# Shaping a nanobody against a RelE/ParE family toxin

The target is a type II toxin-antitoxin system RelE/ParE family toxin from Bacteroidota.

Target sequence: MKVSFERIFEKDAKKLPTEIQQKLKNLISTVQWADSLSKINASKMEAAKNAYRIRIGHYRVGFYLIKDEIIFSRVLNRKEMYRYFPKK

Starting nanobody, numbered sequentially rather than by an antibody scheme: QVQLQESGGGLVQTGGSLRLSCKASGRTFGITENAWSRQAPGKQREFVASIDRKTGSTYYSGSVKGRFTVSRDNAKETVYLQMNDLKPEDSAVYYCAALQPEEEPDRRRFEPYWGRGTQVTVSS

Every structure and outcome here is computed, with no binding measurements behind it.

## 1. What does changing the binder's Glu33 to Gln do?

Predicted binding stays about level, so the starting design remains. This CDR1 residue gives up its salt bridge to the target's Lys25 and forms a hydrogen bond to the target's Trp33, which may compensate.

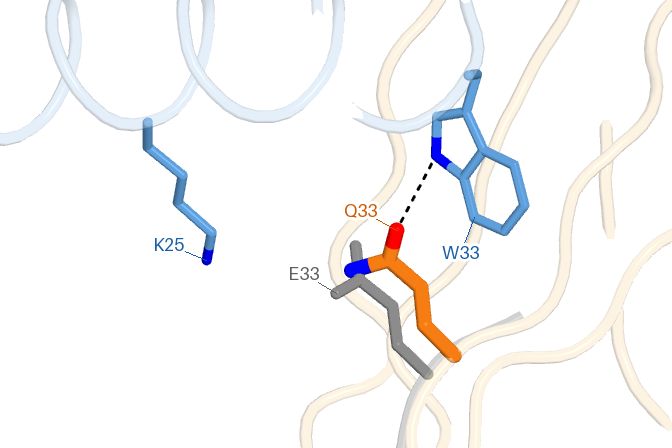
Glu33 to Gln is shown with the old side chain gray, the new one orange, and target Lys25 and Trp33 blue. In every panel, a dashed line is a polar contact in that particular model; the text counts only contacts that most of the models share.

## 2. How does Ala98 to Val fare?

It brings a predicted gain and is carried forward. Either side chain at this CDR3 position only grazes the target's Trp33, so the contacts do not explain the benefit.

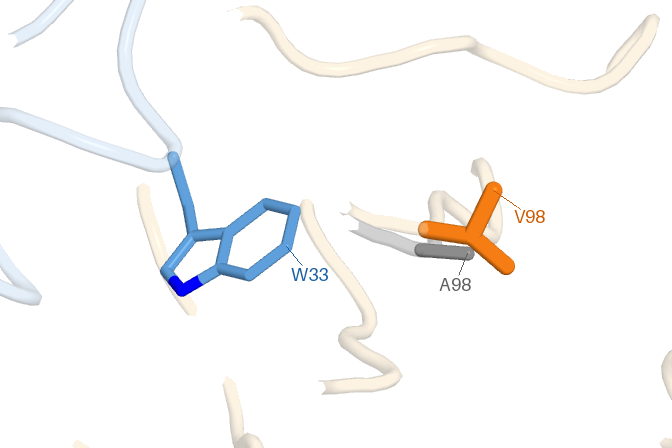
Ala98 to Val appears with target Trp33.

## 3. What about Ser50 to Leu, Leu99 to Ile, Arg108 to Lys and Arg109 to Gly together?

The predicted loss is large, and the set is dropped. The model can no longer place the binder reliably. Beforehand, the binder's Leu99 rests against target Gln32 and Trp33, while its Arg108 and Arg109 form salt bridges to target Glu10 and Glu69. Glycine removes a charge and may loosen CDR3, but no substitution can be blamed alone.

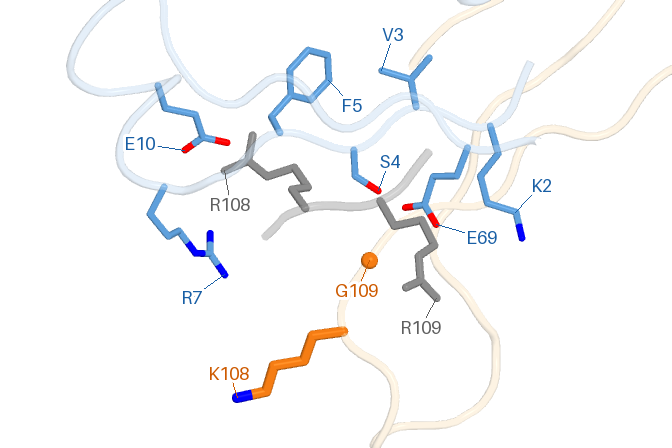
Arg108 to Lys and Arg109 to Gly are overlaid on the earlier pose near target Lys2, Phe5, Glu10 and Glu69.

## 4. What follows from Leu99 to Tyr?

By the model, this variant is far less likely to bind, so leucine stays. No dependable complex emerges. Leucine fits against the target's Gln32 and Trp33, where a rigid aromatic ring may simply lack room.

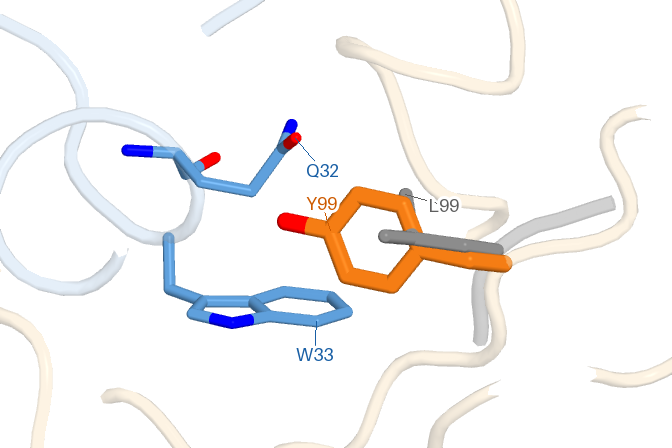
Leu99 to Tyr is overlaid on the earlier pose with target Gln32 and Trp33.

## 5. How does the design respond to Ala97 to Leu?

The modelled interface deteriorates sharply, and alanine is retained. Its methyl group sits directly against the target's Trp33, whereas the leucine variant finds no convincing placement. The longer side chain probably crowds the tryptophan.

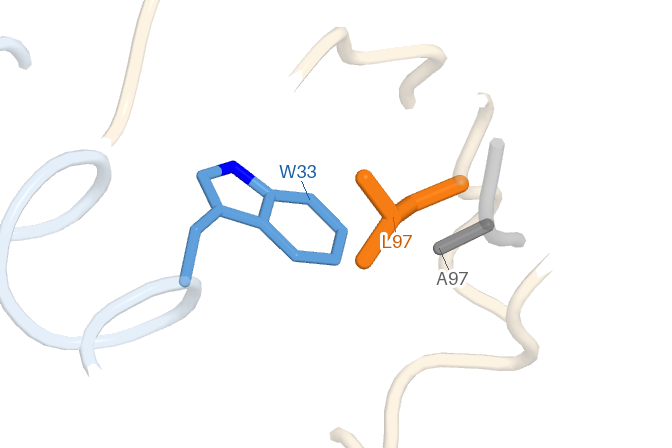
Ala97 to Leu is shown beside target Trp33.

## 6. What comes of Glu33 to Lys?

The result is a predicted loss, so glutamate stays. The salt bridge to target Lys25 disappears, contact with target Trp33 dwindles, and the binder's Arg45 loses contacts with target Asp35. Since glutamine also lacks that bridge and is tolerated, repulsion between the lysines is the likelier problem.

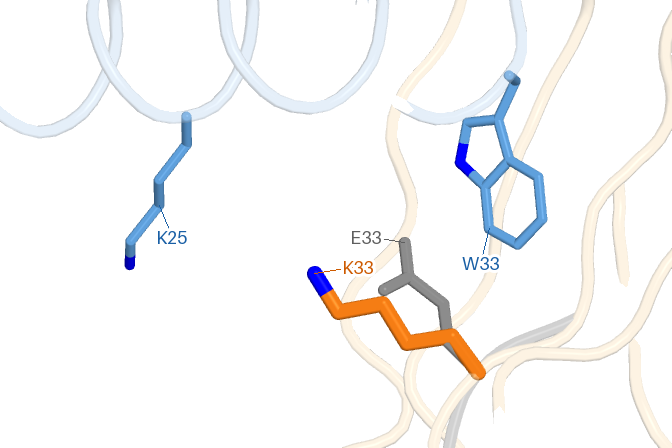
Glu33 to Lys appears with target Lys25 and Trp33.

## 7. What happens with Ser50 to Tyr, Tyr59 to Pro, Leu99 to Met and Pro112 to Leu?

Binding becomes much less likely, by the model, and none is kept. The variant's position on the target is uncertain. In the best design so far, Ser50, Leu99 and Pro112 all border the target's Trp33, and Tyr59 lies against the target's Lys25. Crowding the tryptophan or disturbing the backbone with proline could each contribute.

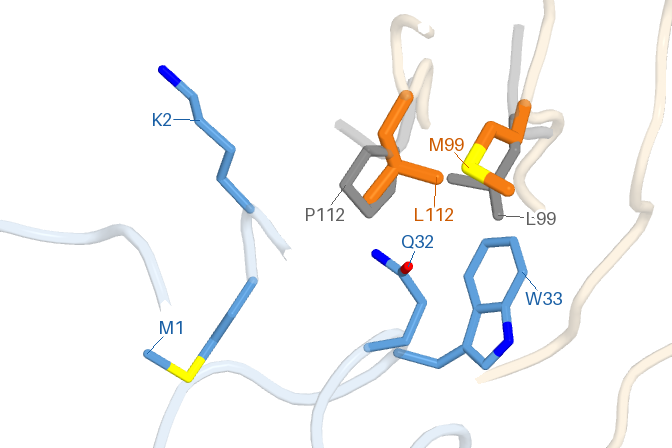
Pro112 to Leu and Leu99 to Met are overlaid on the earlier pose with target Met1, Lys2, Gln32 and Trp33.

## 8. Where does Glu104 to Leu lead?

It leads to a predicted gain and joins the best design so far. The contacts offer no clear reason: this CDR3 residue loses its backbone hydrogen bond to target Arg7, and some framework contacts with target Trp33 and Asp35 also disappear.

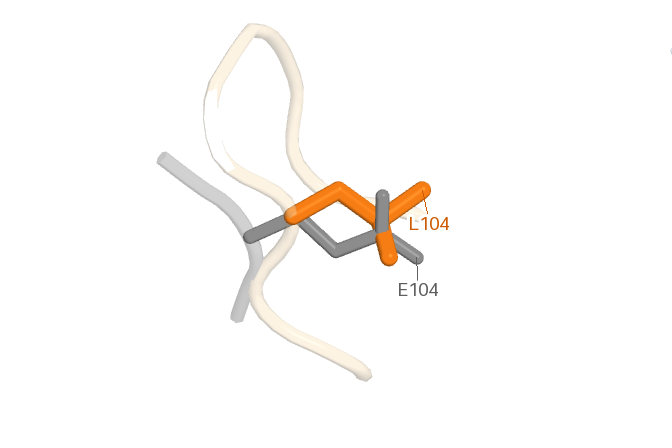
Glu104 to Leu is shown with no target residue close enough to draw.

## 9. How do Glu33 to Gln, Arg53 to Val, Lys54 to Ala and Phe110 to Tyr fare together?

The modelled interface improves, and all four are carried forward. Like the phenylalanine before it, the binder's Tyr110 pairs its backbone with target Val3 and leans on target Phe5. The binder's Gln33 again trades a salt bridge for a hydrogen bond, while CDR2 positions 53 and 54 shed positive charge without steadily touching the target. The credit cannot be assigned to any one substitution.

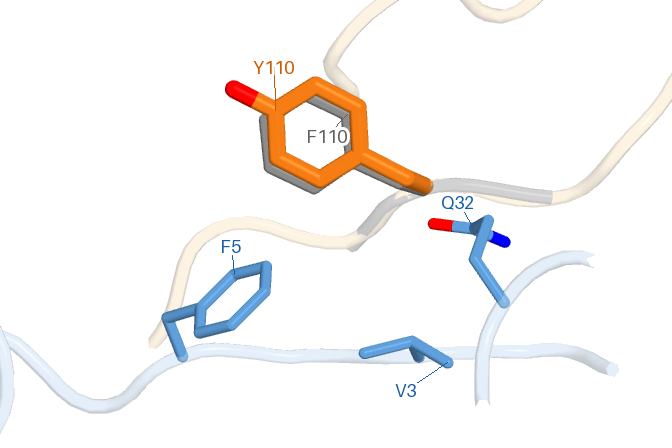
Phe110 to Tyr appears with target Val3, Phe5 and Gln32.

## 10. What is the effect of Ile31 to Met?

The design is less likely to bind, by the model, so isoleucine remains. Neither version of this CDR1 residue has a lasting target contact. Elsewhere, packing is gained at target Met1 and lost at target Lys2, leaving the cause unclear.

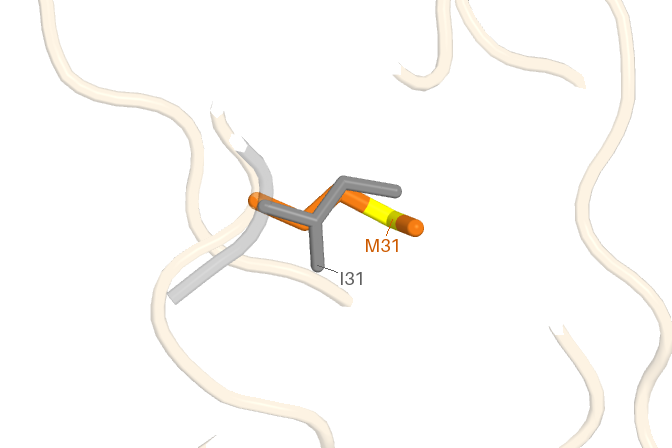
Ile31 to Met is shown with no target residue in drawing range.

## 11. What does Arg108 to Asn do?

It produces a predicted loss and is set aside. The backbone still pairs with target Phe5, but the salt bridge to target Glu10 becomes an ordinary hydrogen bond. A long, positively charged side chain seems to suit this acidic neighbor better.

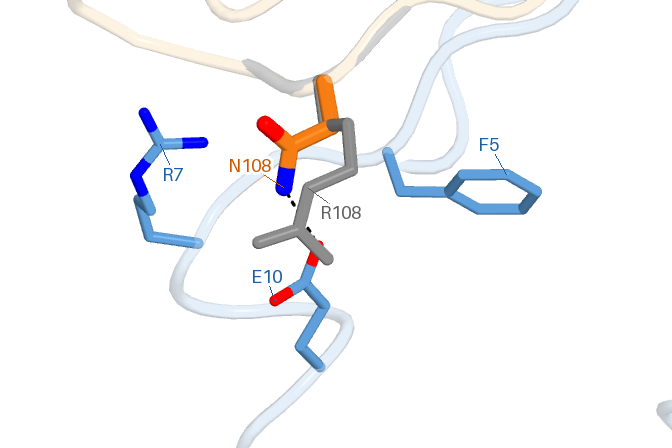
Arg108 to Asn appears with target Phe5, Arg7 and Glu10.

## 12. What about combining Ser50 to Glu, Asp106 to Glu and Arg107 to Thr?

The modelled interface deteriorates, and the trio is dropped. The binder's Glu50 gains hydrogen bonds to target Ser29 and Trp33, and its Glu106 pairs backbones with target Arg7. Its Thr107, however, lacks arginine's salt bridge to target Glu69 and contact with target Ile71. Those losses, or the cost of burying a charge at position 50, may outweigh the new bonds.

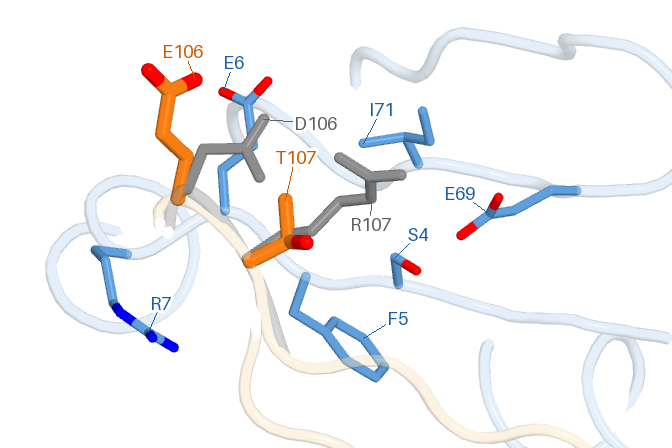
Arg107 to Thr and Asp106 to Glu are shown with target Ser4 through Arg7, Glu69 and Ile71.

## 13. How does Pro101 to Phe turn out?

A predicted loss follows, so proline stays. Neither residue consistently reaches the target, yet the binder's Gln33 and Pro112 lose interactions with target Trp33. Proline restricts the backbone, so it may help indirectly by holding CDR3 in shape.

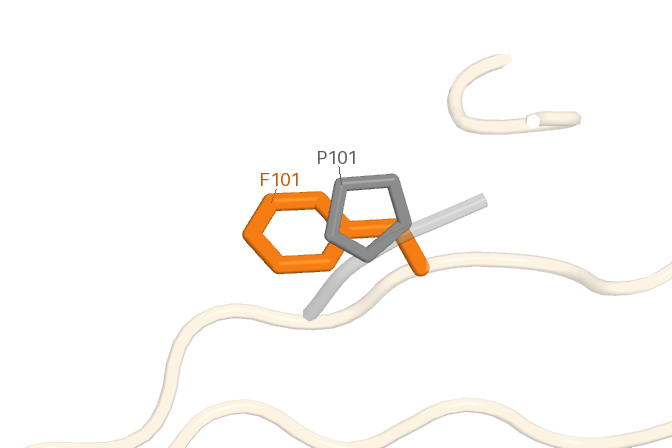
Pro101 to Phe is shown with no target residue near enough to include.

## 14. What happens with Tyr110 to Asn?

By the model, binding is less likely, and tyrosine is retained. Asparagine preserves the backbone pairing with target Val3 and hydrogen-bonds to target Gln32, but the contact with target Phe5 is gone. Phenylalanine and tyrosine both supply that contact, suggesting that the aromatic ring matters.

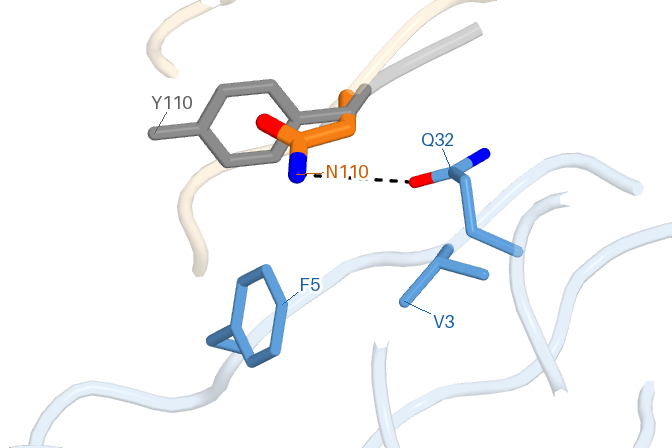
Tyr110 to Asn appears with target Val3, Phe5 and Gln32.

## 15. What comes of Phe29 to Ser, Gly30 to Ala and Leu99 to Thr?

Together they give a predicted gain and enter the best design so far. The binder's Thr99 still touches target Trp33 but no longer target Gln32, and the two CDR1 positions remain without steady contacts. Framework residues Ser37, Gln44 and Arg45 gain hydrogen bonds to target Trp33, Ser36 and Asp35, though other contacts lapse. A smaller residue at 99 may let the framework settle closer, but its effect is not isolated.

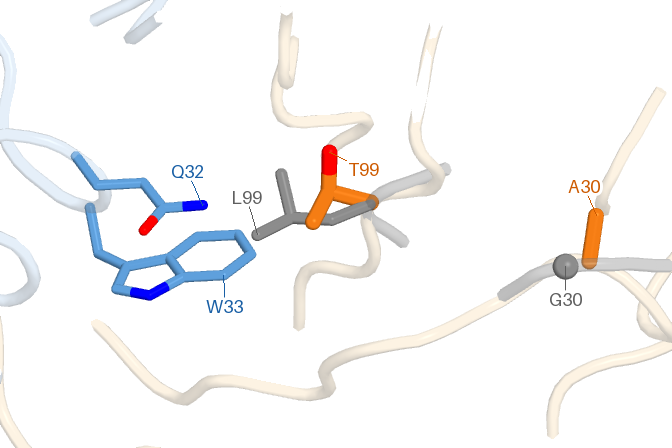
Leu99 to Thr and Gly30 to Ala are shown with target Gln32 and Trp33.

## 16. How does Arg108 to Lys fare alone?

The prediction is essentially unchanged, so arginine stays. Lysine keeps the backbone pairing with target Phe5 but loses the salt bridge to target Glu10. Set beside the asparagine result, this suggests that positive charge or length matters more than that particular bridge.

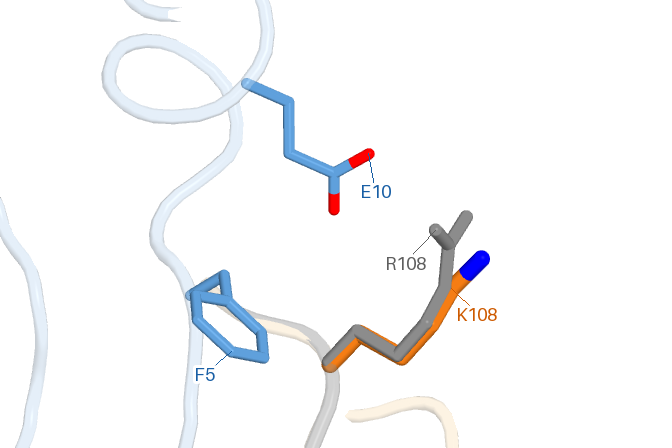
Arg108 to Lys appears with target Phe5 and Glu10.

## 17. What follows from Tyr59 to Thr, Leu104 to His, Pro105 to Ser and Arg108 to His?

The modelled interface deteriorates greatly, and the set is discarded. The binder's Thr59 touches target Asn26 instead of Gln22 and Lys25. Its Ser105 loses a backbone hydrogen bond to target Arg7, which position 104 still only brushes, and its His108 offers target Glu10 a hydrogen bond in place of a salt bridge. Several of these changes may add up.

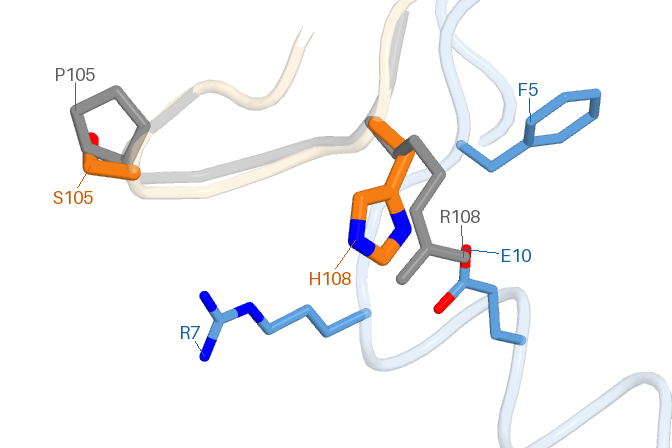
Arg108 to His and Pro105 to Ser are shown with target Phe5, Arg7 and Glu10.

## What does this target want from a binder?

The overall best design comes from step 15 and also carries the substitutions from steps 2, 8 and 9. By the model, it is far more likely to bind than the starting nanobody.

Final sequence: QVQLQESGGGLVQTGGSLRLSCKASGRTSAITQNAWSRQAPGKQREFVASIDVATGSTYYSGSVKGRFTVSRDNAKETVYLQMNDLKPEDSAVYYCAVTQPEELPDRRRYEPYWGRGTQVTVSS

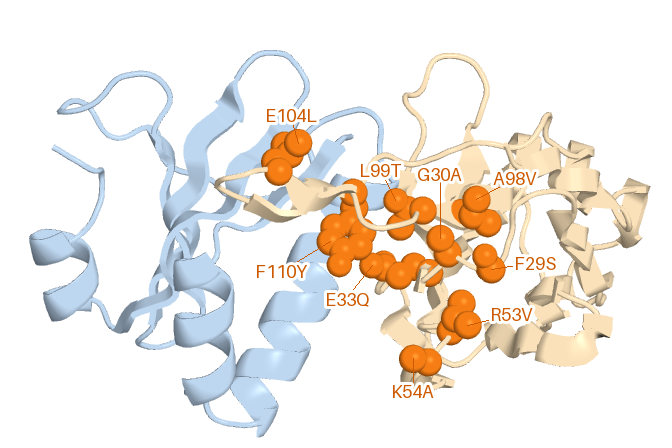
The final complex shows the target in pale blue, the binder in pale orange, and side chains changed from the start as orange spheres.

The predictions favor a snug enclosure for the target's Trp33, built from the binder's Gln33, Ala35, Phe47, Ala97, Thr99, Pro112 and Trp114. They prefer a tiny side chain at 97, a modest one such as threonine or leucine at 99, and glutamine or glutamate at 33.

They also favor CDR3 pairing its backbone with the target strand at Val3 and Phe5. Here the binder does best with an aromatic ring at 110 and a long, positive side chain at 108. Its Arg107 and Arg109 meet target Glu69, its Arg45 and Glu46 complement target Asp35 and Lys39, and its Tyr59 covers target Gln22 and Lys25, although none of these five is tested alone.

The model disfavors extra bulk at binder positions 97 and 99, lysine at 33, and asparagine at 108 or 110. It also prefers the binder's Ile31, Val98, Pro101 and Leu104 to the alternatives compared singly, so residues with little target contact should not be assumed free to change.